The starting design is a 68-residue minibinder whose three helices lie against a largely helical target, a putative avirulence protein from Xanthomonas (possibly one domain of it). All structures and binding effects here are computed, and none has been measured.

Target sequence: MIAALPEATHEDIVGVGKQWSGARALEALLTVAEELRSPPLQLDTGQLLKIAKRGGVTAVEAVHASRNALTGAPLHLLPDQVVAIVSNNGGKLALGTVQRLLPVLCKPPYGLTPEQVVAIASNIGGKQALESIFAQLSSPDPALAALTNDRLVALACIGGRPALEAVKKGLPHAPTLIRRTNTRIPERTSHRVADAAQVVRMLSFSSATPTQRKHLMKR

Starting design: MKKPFIEAIIEAVEKAKDPEEKWMEIHDELAVDAFDLVAKNKGSLEDALWNRKIIRKTFEYLYDKLFG

Modelled complex:
Amino acid sequence: MIAALPEATHEDIVGVGKQWSGARALEALLTVAEELRSPPLQLDTGQLLKIAKRGGVTAVEAVHASRNALTGAPLHLLPDQVVAIVSNNGGKLALGTVQRLLPVLCKPPYGLTPEQVVAIASNIGGKQALESIFAQLSSPDPALAALTNDRLVALACIGGRPALEAVKKGLPHAPTLIRRTNTRIPERTSHRVADAAQVVRMLSFSSATPTQRKHLMKR
Amino acid sequence: MKKPFIEAIIEAVEKAKDPEEKWMEIHDELAVDAFDLVAKNKGSLEDALWNRKIIRKTFEYLYDKLFG
């Protein structure tokens, strides 16, 4: 009934989007495939398809346009690292953020490794995650100041800016081991589905107020 | 007639200077809001990460409609 309607809509949306995005991204890929298979990236078929499927049109175009800058000084990214960064929604933005911030973050006082920067960037919302790490290390919020760089990186990799903000606000967190070994037990699954259904209902059925609409239109 | 919140989001994204950046910012803000909802329900970071995964799937579909 009501619960079934939001869930059916979600699955239908996901199914259609996967099919549709593949076709447009493949067209963009075919336009530049020979150059991407050539130095400096020398991408293979699997890598090209991964970029097209997961990052879409903007990711394919961004990798092609920046291929020399990404692999040259000062970034020296490996082809696998470029593919990992860009193969997410918003991958173009994450890639641009790596170009801007990797040289800064890998030097004192920040002290991250290139591998840590790539790991943070290689998720949906990688741009926001990197920017949040940069802001925290530049001007430490006391709520996060007790965390080592490795813990901050781990949080950013797992949940991006939202996870960092949640820990600042005191959201309880335990080792992820519990989540890895647990099934989504009916009572816990019920709570998670209800929370997700509330968000989907907000997106699908709630009206934006004039104030919310005005805020969204800023920029 | 009232507009669904998702339609207001799509309208804002289409009118932004950088629509892809606007979309990713809105996605990030909604993920934060979902974490706050988990906190109100006495959930943990692990519960919040699960809800973010579901929100991500919805946003991936809409991203492909807008930019793919």

In the starting model, binder helix 1 rests near the target's C-terminal end, around Leu203 and Leu216. Helix 2 runs from target Thr58 and Leu93 past Pro162 to Lys169, and helix 3 returns by way of target Ile158, Ala196 and Ile124. Each variant below is made from and compared with the parent sequence, meaning the best design so far.

## Val38Tyr

Binder Val38, in helix 2, has no steady contact with the target. The Val38Tyr swap is predicted to reduce affinity. The variant cannot be placed reliably on the target, so there are no new contacts to explain the loss. Valine stays.

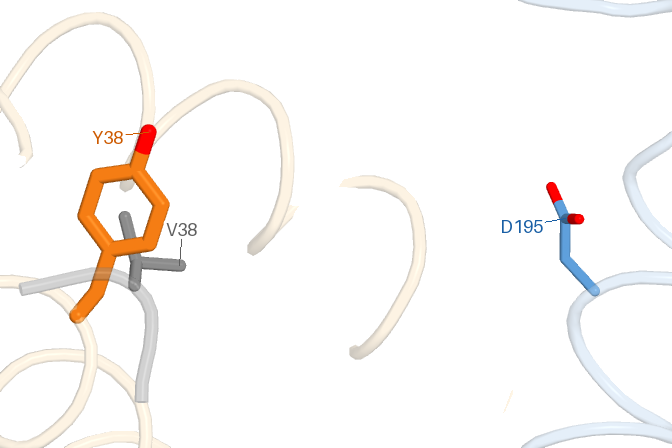
Val38Tyr near target Asp195, with the old side chain in gray, the new one in orange and the target in blue. The close-ups each come from a single predicted structure, whose polar contacts are dashed; the text counts only contacts that most of the models share.

## Trp50Lys + Asn51Ala

In binder helix 3, Trp50 has no lasting partner on the target, while Asn51 hydrogen-bonds to the backbone of target Ala196. The Trp50Lys + Asn51Ala variant is expected to bind far more tightly than the parent sequence.

Ala51 now sits against target Val199, Lys50 makes no steady contact, and the binder shifts so that its Leu37 meets target Met202. A small nonpolar side chain may suit this hydrophobic patch better than an amide, but neither swap is tested alone, so neither can take the credit. Both are carried forward.

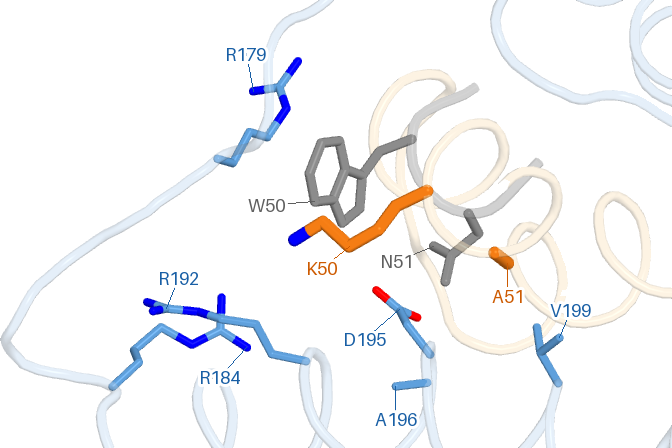
Trp50Lys + Asn51Ala, with target residues including Arg192, Asp195, Ala196 and Val199.

## Lys42Gly

Binder Lys42 lies in the loop between helices 2 and 3, without a consistent target contact. With Lys42Gly, predicted binding weakens sharply.

Glycine makes no steady contact either, but the binder moves, parting its Met24 from target Ile124 and its Leu37 from target Met202. A more flexible loop may hold the helices less well in place. The swap is dropped.

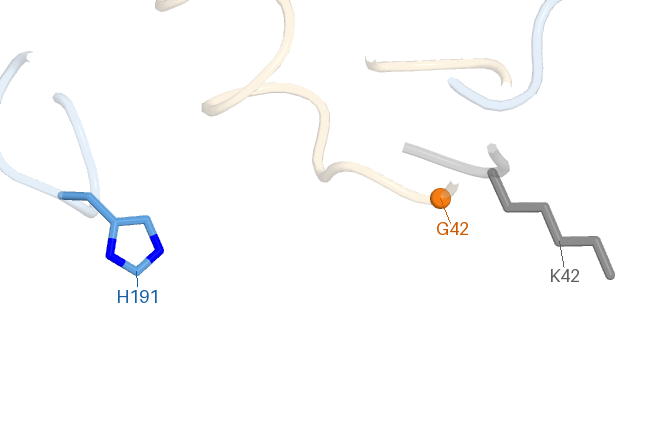
Lys42Gly, shown with target His191.

## Ala31Asn

Ala31, midway along binder helix 2, rests on target Pro162. According to the prediction, Ala31Asn makes the binder much better at holding the target.

Asn31 rests on the same proline, while binder Arg52 loses contact with target Gly159. The larger side chain may fit more snugly, but the contacts do not explain so large a gain. Asn31 joins the parent sequence.

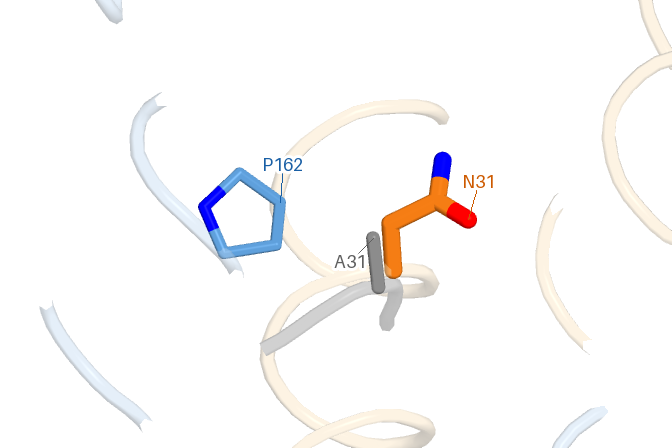
Ala31Asn beside target Pro162.

## Arg52Pro

Arg52, in binder helix 3, hydrogen-bonds to the backbone of target Ile158. The Arg52Pro swap greatly reduces computed affinity.

Pro52 has no steady target contact, and binder Glu21, Val32 and Ala39 lose packing as the complex rearranges. Proline cannot donate the hydrogen bond and also tends to disrupt helices, so either effect could contribute. Arginine is retained.

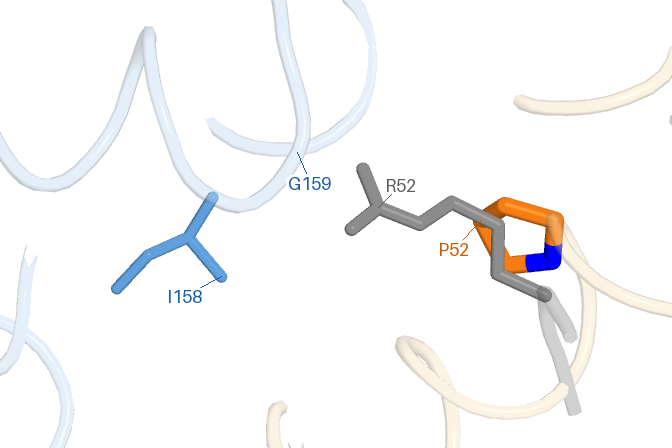
Arg52Pro, with target Ile158 and Gly159.

## Ala39Gly

Near the end of binder helix 2, Ala39 leans on target Leu171. The Ala39Gly variant is predicted to bind far less tightly than the parent sequence.

The backbone of Gly39 hydrogen-bonds to target His173 instead, and binder Phe35 leaves target Ala166. The new bond probably fails to repay the loss of a methyl group that both touches leucine and favors a helix. Alanine stays.

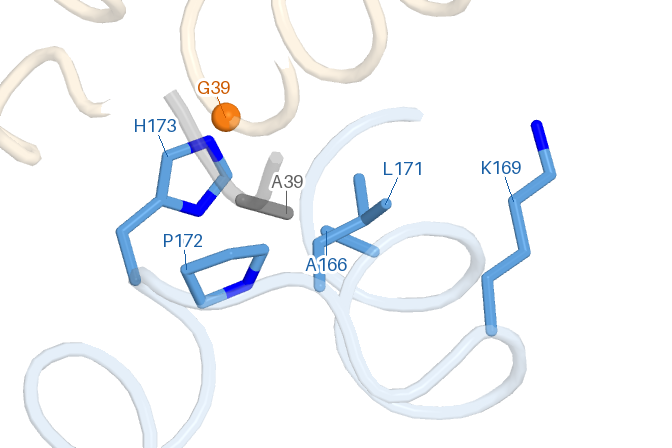
Ala39Gly, with target residues including Ala166, Leu171 and His173.

## Phe35Ser

Phe35, in binder helix 2, covers target Pro162, Ala163 and Ala166. With Phe35Ser, modelled binding becomes much weaker.

Serine only grazes target Pro162, Ala166 and Leu171. Being small and polar, it likely leaves this nonpolar surface poorly covered. The parent sequence is unchanged.

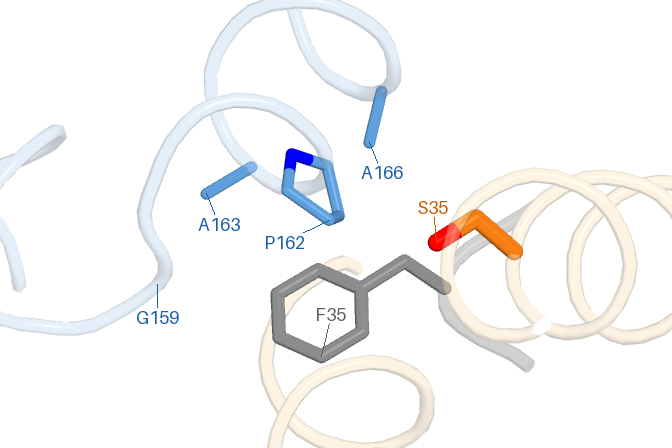
Phe35Ser, with target Gly159, Pro162, Ala163 and Ala166.

## Phe35Val

Here valine replaces the same binder ring over target Pro162, Ala163 and Ala166. According to the prediction, Phe35Val leaves the binder about as good at holding the target as before.

Val35 contacts target Pro162, Glu165, Ala166 and Lys169, and the shifted binder trades some contacts elsewhere. Read alongside serine, this suggests that the position needs hydrophobic packing but can do without an aromatic ring. With no clear gain, Phe35 remains.

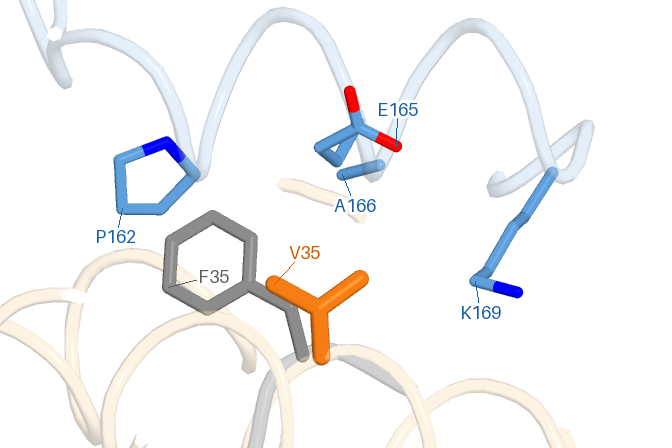
Phe35Val, with the old binder overlaid on the new pose beside target Pro162, Glu165, Ala166 and Lys169.

## Asp28Ala

Asp28, in binder helix 2, touches target Gln128 and forms a salt bridge with target Arg161. The Asp28Ala swap is predicted to cut affinity severely.

No reliable bound arrangement emerges, so the new contacts are unknown. Losing the negative charge opposite the arginine is a plausible cause. Aspartate is kept.

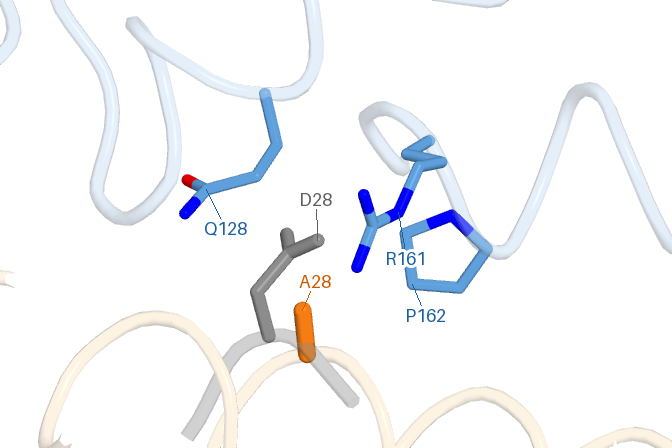
Asp28Ala, with target Gln128, Arg161 and Pro162.

## Leu45Met

Leu45, early in binder helix 3, lies against target Ile158 and Leu171. The Leu45Met variant is expected to bind about as well as the parent sequence.

Met45 keeps target Leu171 and exchanges Ile158 for Ala163. This patch seems to accept either of these similarly sized hydrophobic side chains. Leucine stays in place.

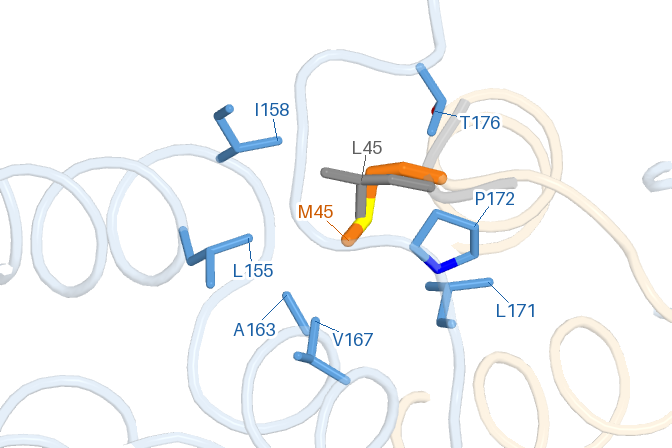
Leu45Met among target residues including Ile158, Ala163 and Leu171.

## Arg56Glu

Arg56, in binder helix 3, lies along target Ile124. With Arg56Glu, computed binding weakens.

Glu56 still touches that isoleucine, but binder Arg52 changes backbone partners and binder Val32 separates from target Arg161. The charge reversal may act indirectly, since the local contact does not explain the loss. It is not carried forward.

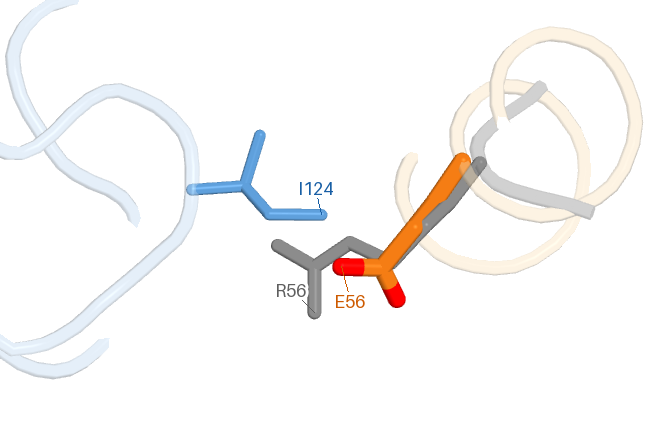
Arg56Glu beside target Ile124.

## Phe59Leu

Phe59, further along binder helix 3, only brushes target Asn89. According to the prediction, Phe59Leu makes the binder far worse at holding the target.

Leu59 has no steady target contact, and binder Met24 slips away from target Gly125 and Gln128. The ring may help position neighboring binder residues, which would let it matter despite so little direct contact. Phenylalanine is retained.

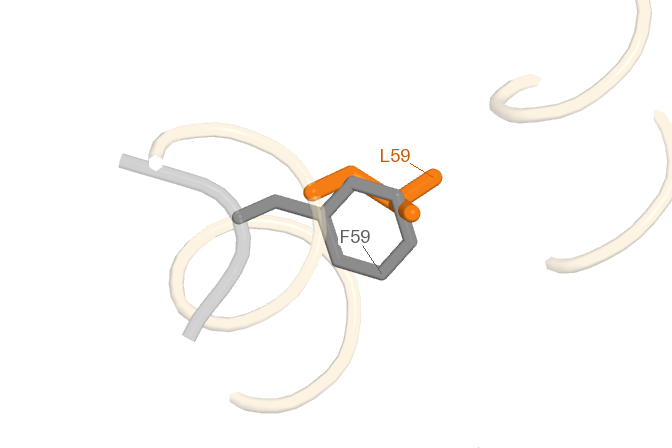
Phe59Leu, with no target residue near enough to be drawn.

## Asp28Asn + Asp36Gln

In binder helix 2, Asp28 forms a salt bridge with target Arg161 and touches Gln128, while Asp36 pairs with target Lys169. Together, the Asp28Asn + Asp36Gln swaps greatly reduce predicted affinity.

The neutral amides still touch those target residues, and Asn28 also reaches target Pro162, but the salt bridges are gone. Charge pairing therefore appears to matter, consistent with Asp28Ala, although the share due to position 36 cannot be separated out. Both aspartates stay.

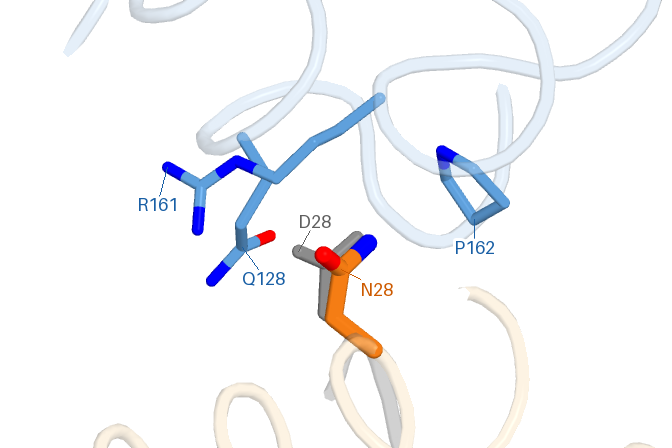
The Asp28Asn swap, with target Gln128, Arg161 and Pro162.

## Pro4Glu

Pro4, at the start of binder helix 1, has no regular contact with the target. The Pro4Glu variant is predicted to bind more tightly than the parent sequence.

Glu4 has no steady partner either, but the binder settles differently: its Phe5 meets target Leu216, its Leu37 meets target Val199, and its Asp33 hydrogen-bonds to target Gln212. The benefit is probably indirect, perhaps through a change in how helix 1 begins. Glu4 enters the parent sequence.

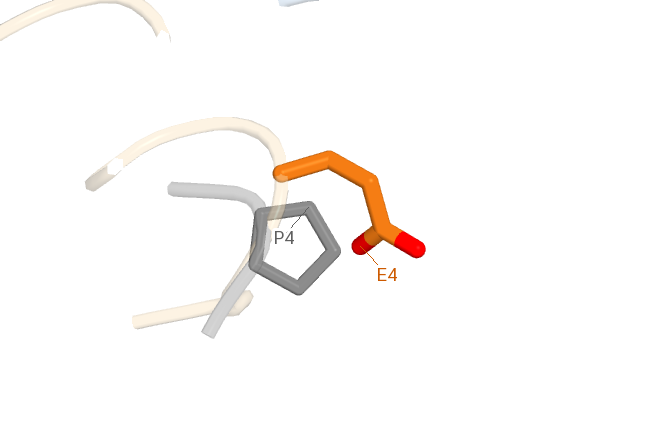
Pro4Glu, with no target residue within drawing distance.

## Leu49Met

Leu49, in binder helix 3, presses against target Ile158. With Leu49Met, modelled binding weakens.

Met49 touches the same residue. Elsewhere, binder Asp33 loses its hydrogen bond to target Gln212, while binder Arg52 gains one to the backbone of target Ile124. Branched leucine may fit better than flexible methionine, though the contacts leave the cause uncertain. Leucine is kept.

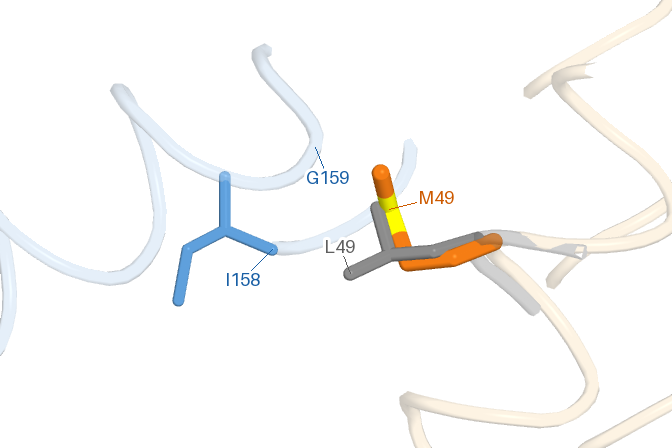
Leu49Met, with target Ile158 and Gly159.

## The final design and what the target favors

The best design of the series carries Pro4Glu + Ala31Asn + Trp50Lys + Asn51Ala. It is predicted to bind far better than the starting design, and its interface is modelled with confidence.

Final design: MKKEFIEAIIEAVEKAKDPEEKWMEIHDELNVDAFDLVAKNKGSLEDALKARKIIRKTFEYLYDKLFG

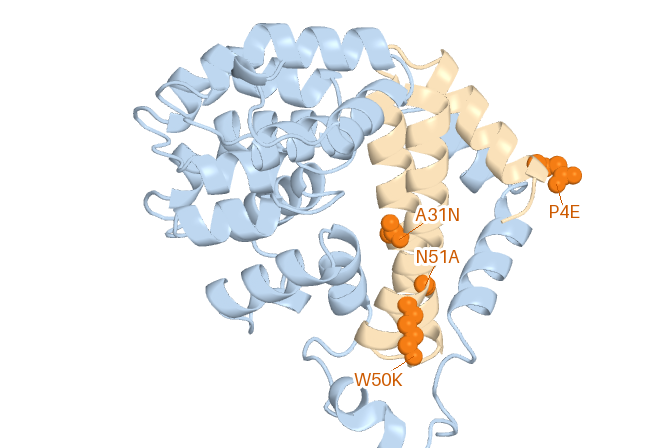
The whole final complex, with the target in pale blue, the binder in pale orange and the side chains that differ from the start as orange spheres.

The predictions favor a binder that covers the nonpolar surface from target Ile158 to Leu171 and pairs with the positive charges along it. On binder helix 2, that means an acidic residue at 28 for target Arg161, and possibly at 36 for target Lys169. It also means asparagine at 31 against target Pro162, a hydrophobic side chain such as phenylalanine or valine at 35, and alanine at 39. On helix 3, the predictions favor leucine or methionine at 45, leucine at 49, and arginine at 52 to reach the target backbone. Lys50 and Ala51 are favored as a pair, with the alanine against target Val199.

Binder positions with little direct contact also count, and the models prefer Glu4, Val38, Lys42 and Phe59 to the alternatives tried. They argue against neutralizing the aspartates that form salt bridges on helix 2, and against serine at 35, glycine at 39 or 42, proline at 52 and glutamate at 56.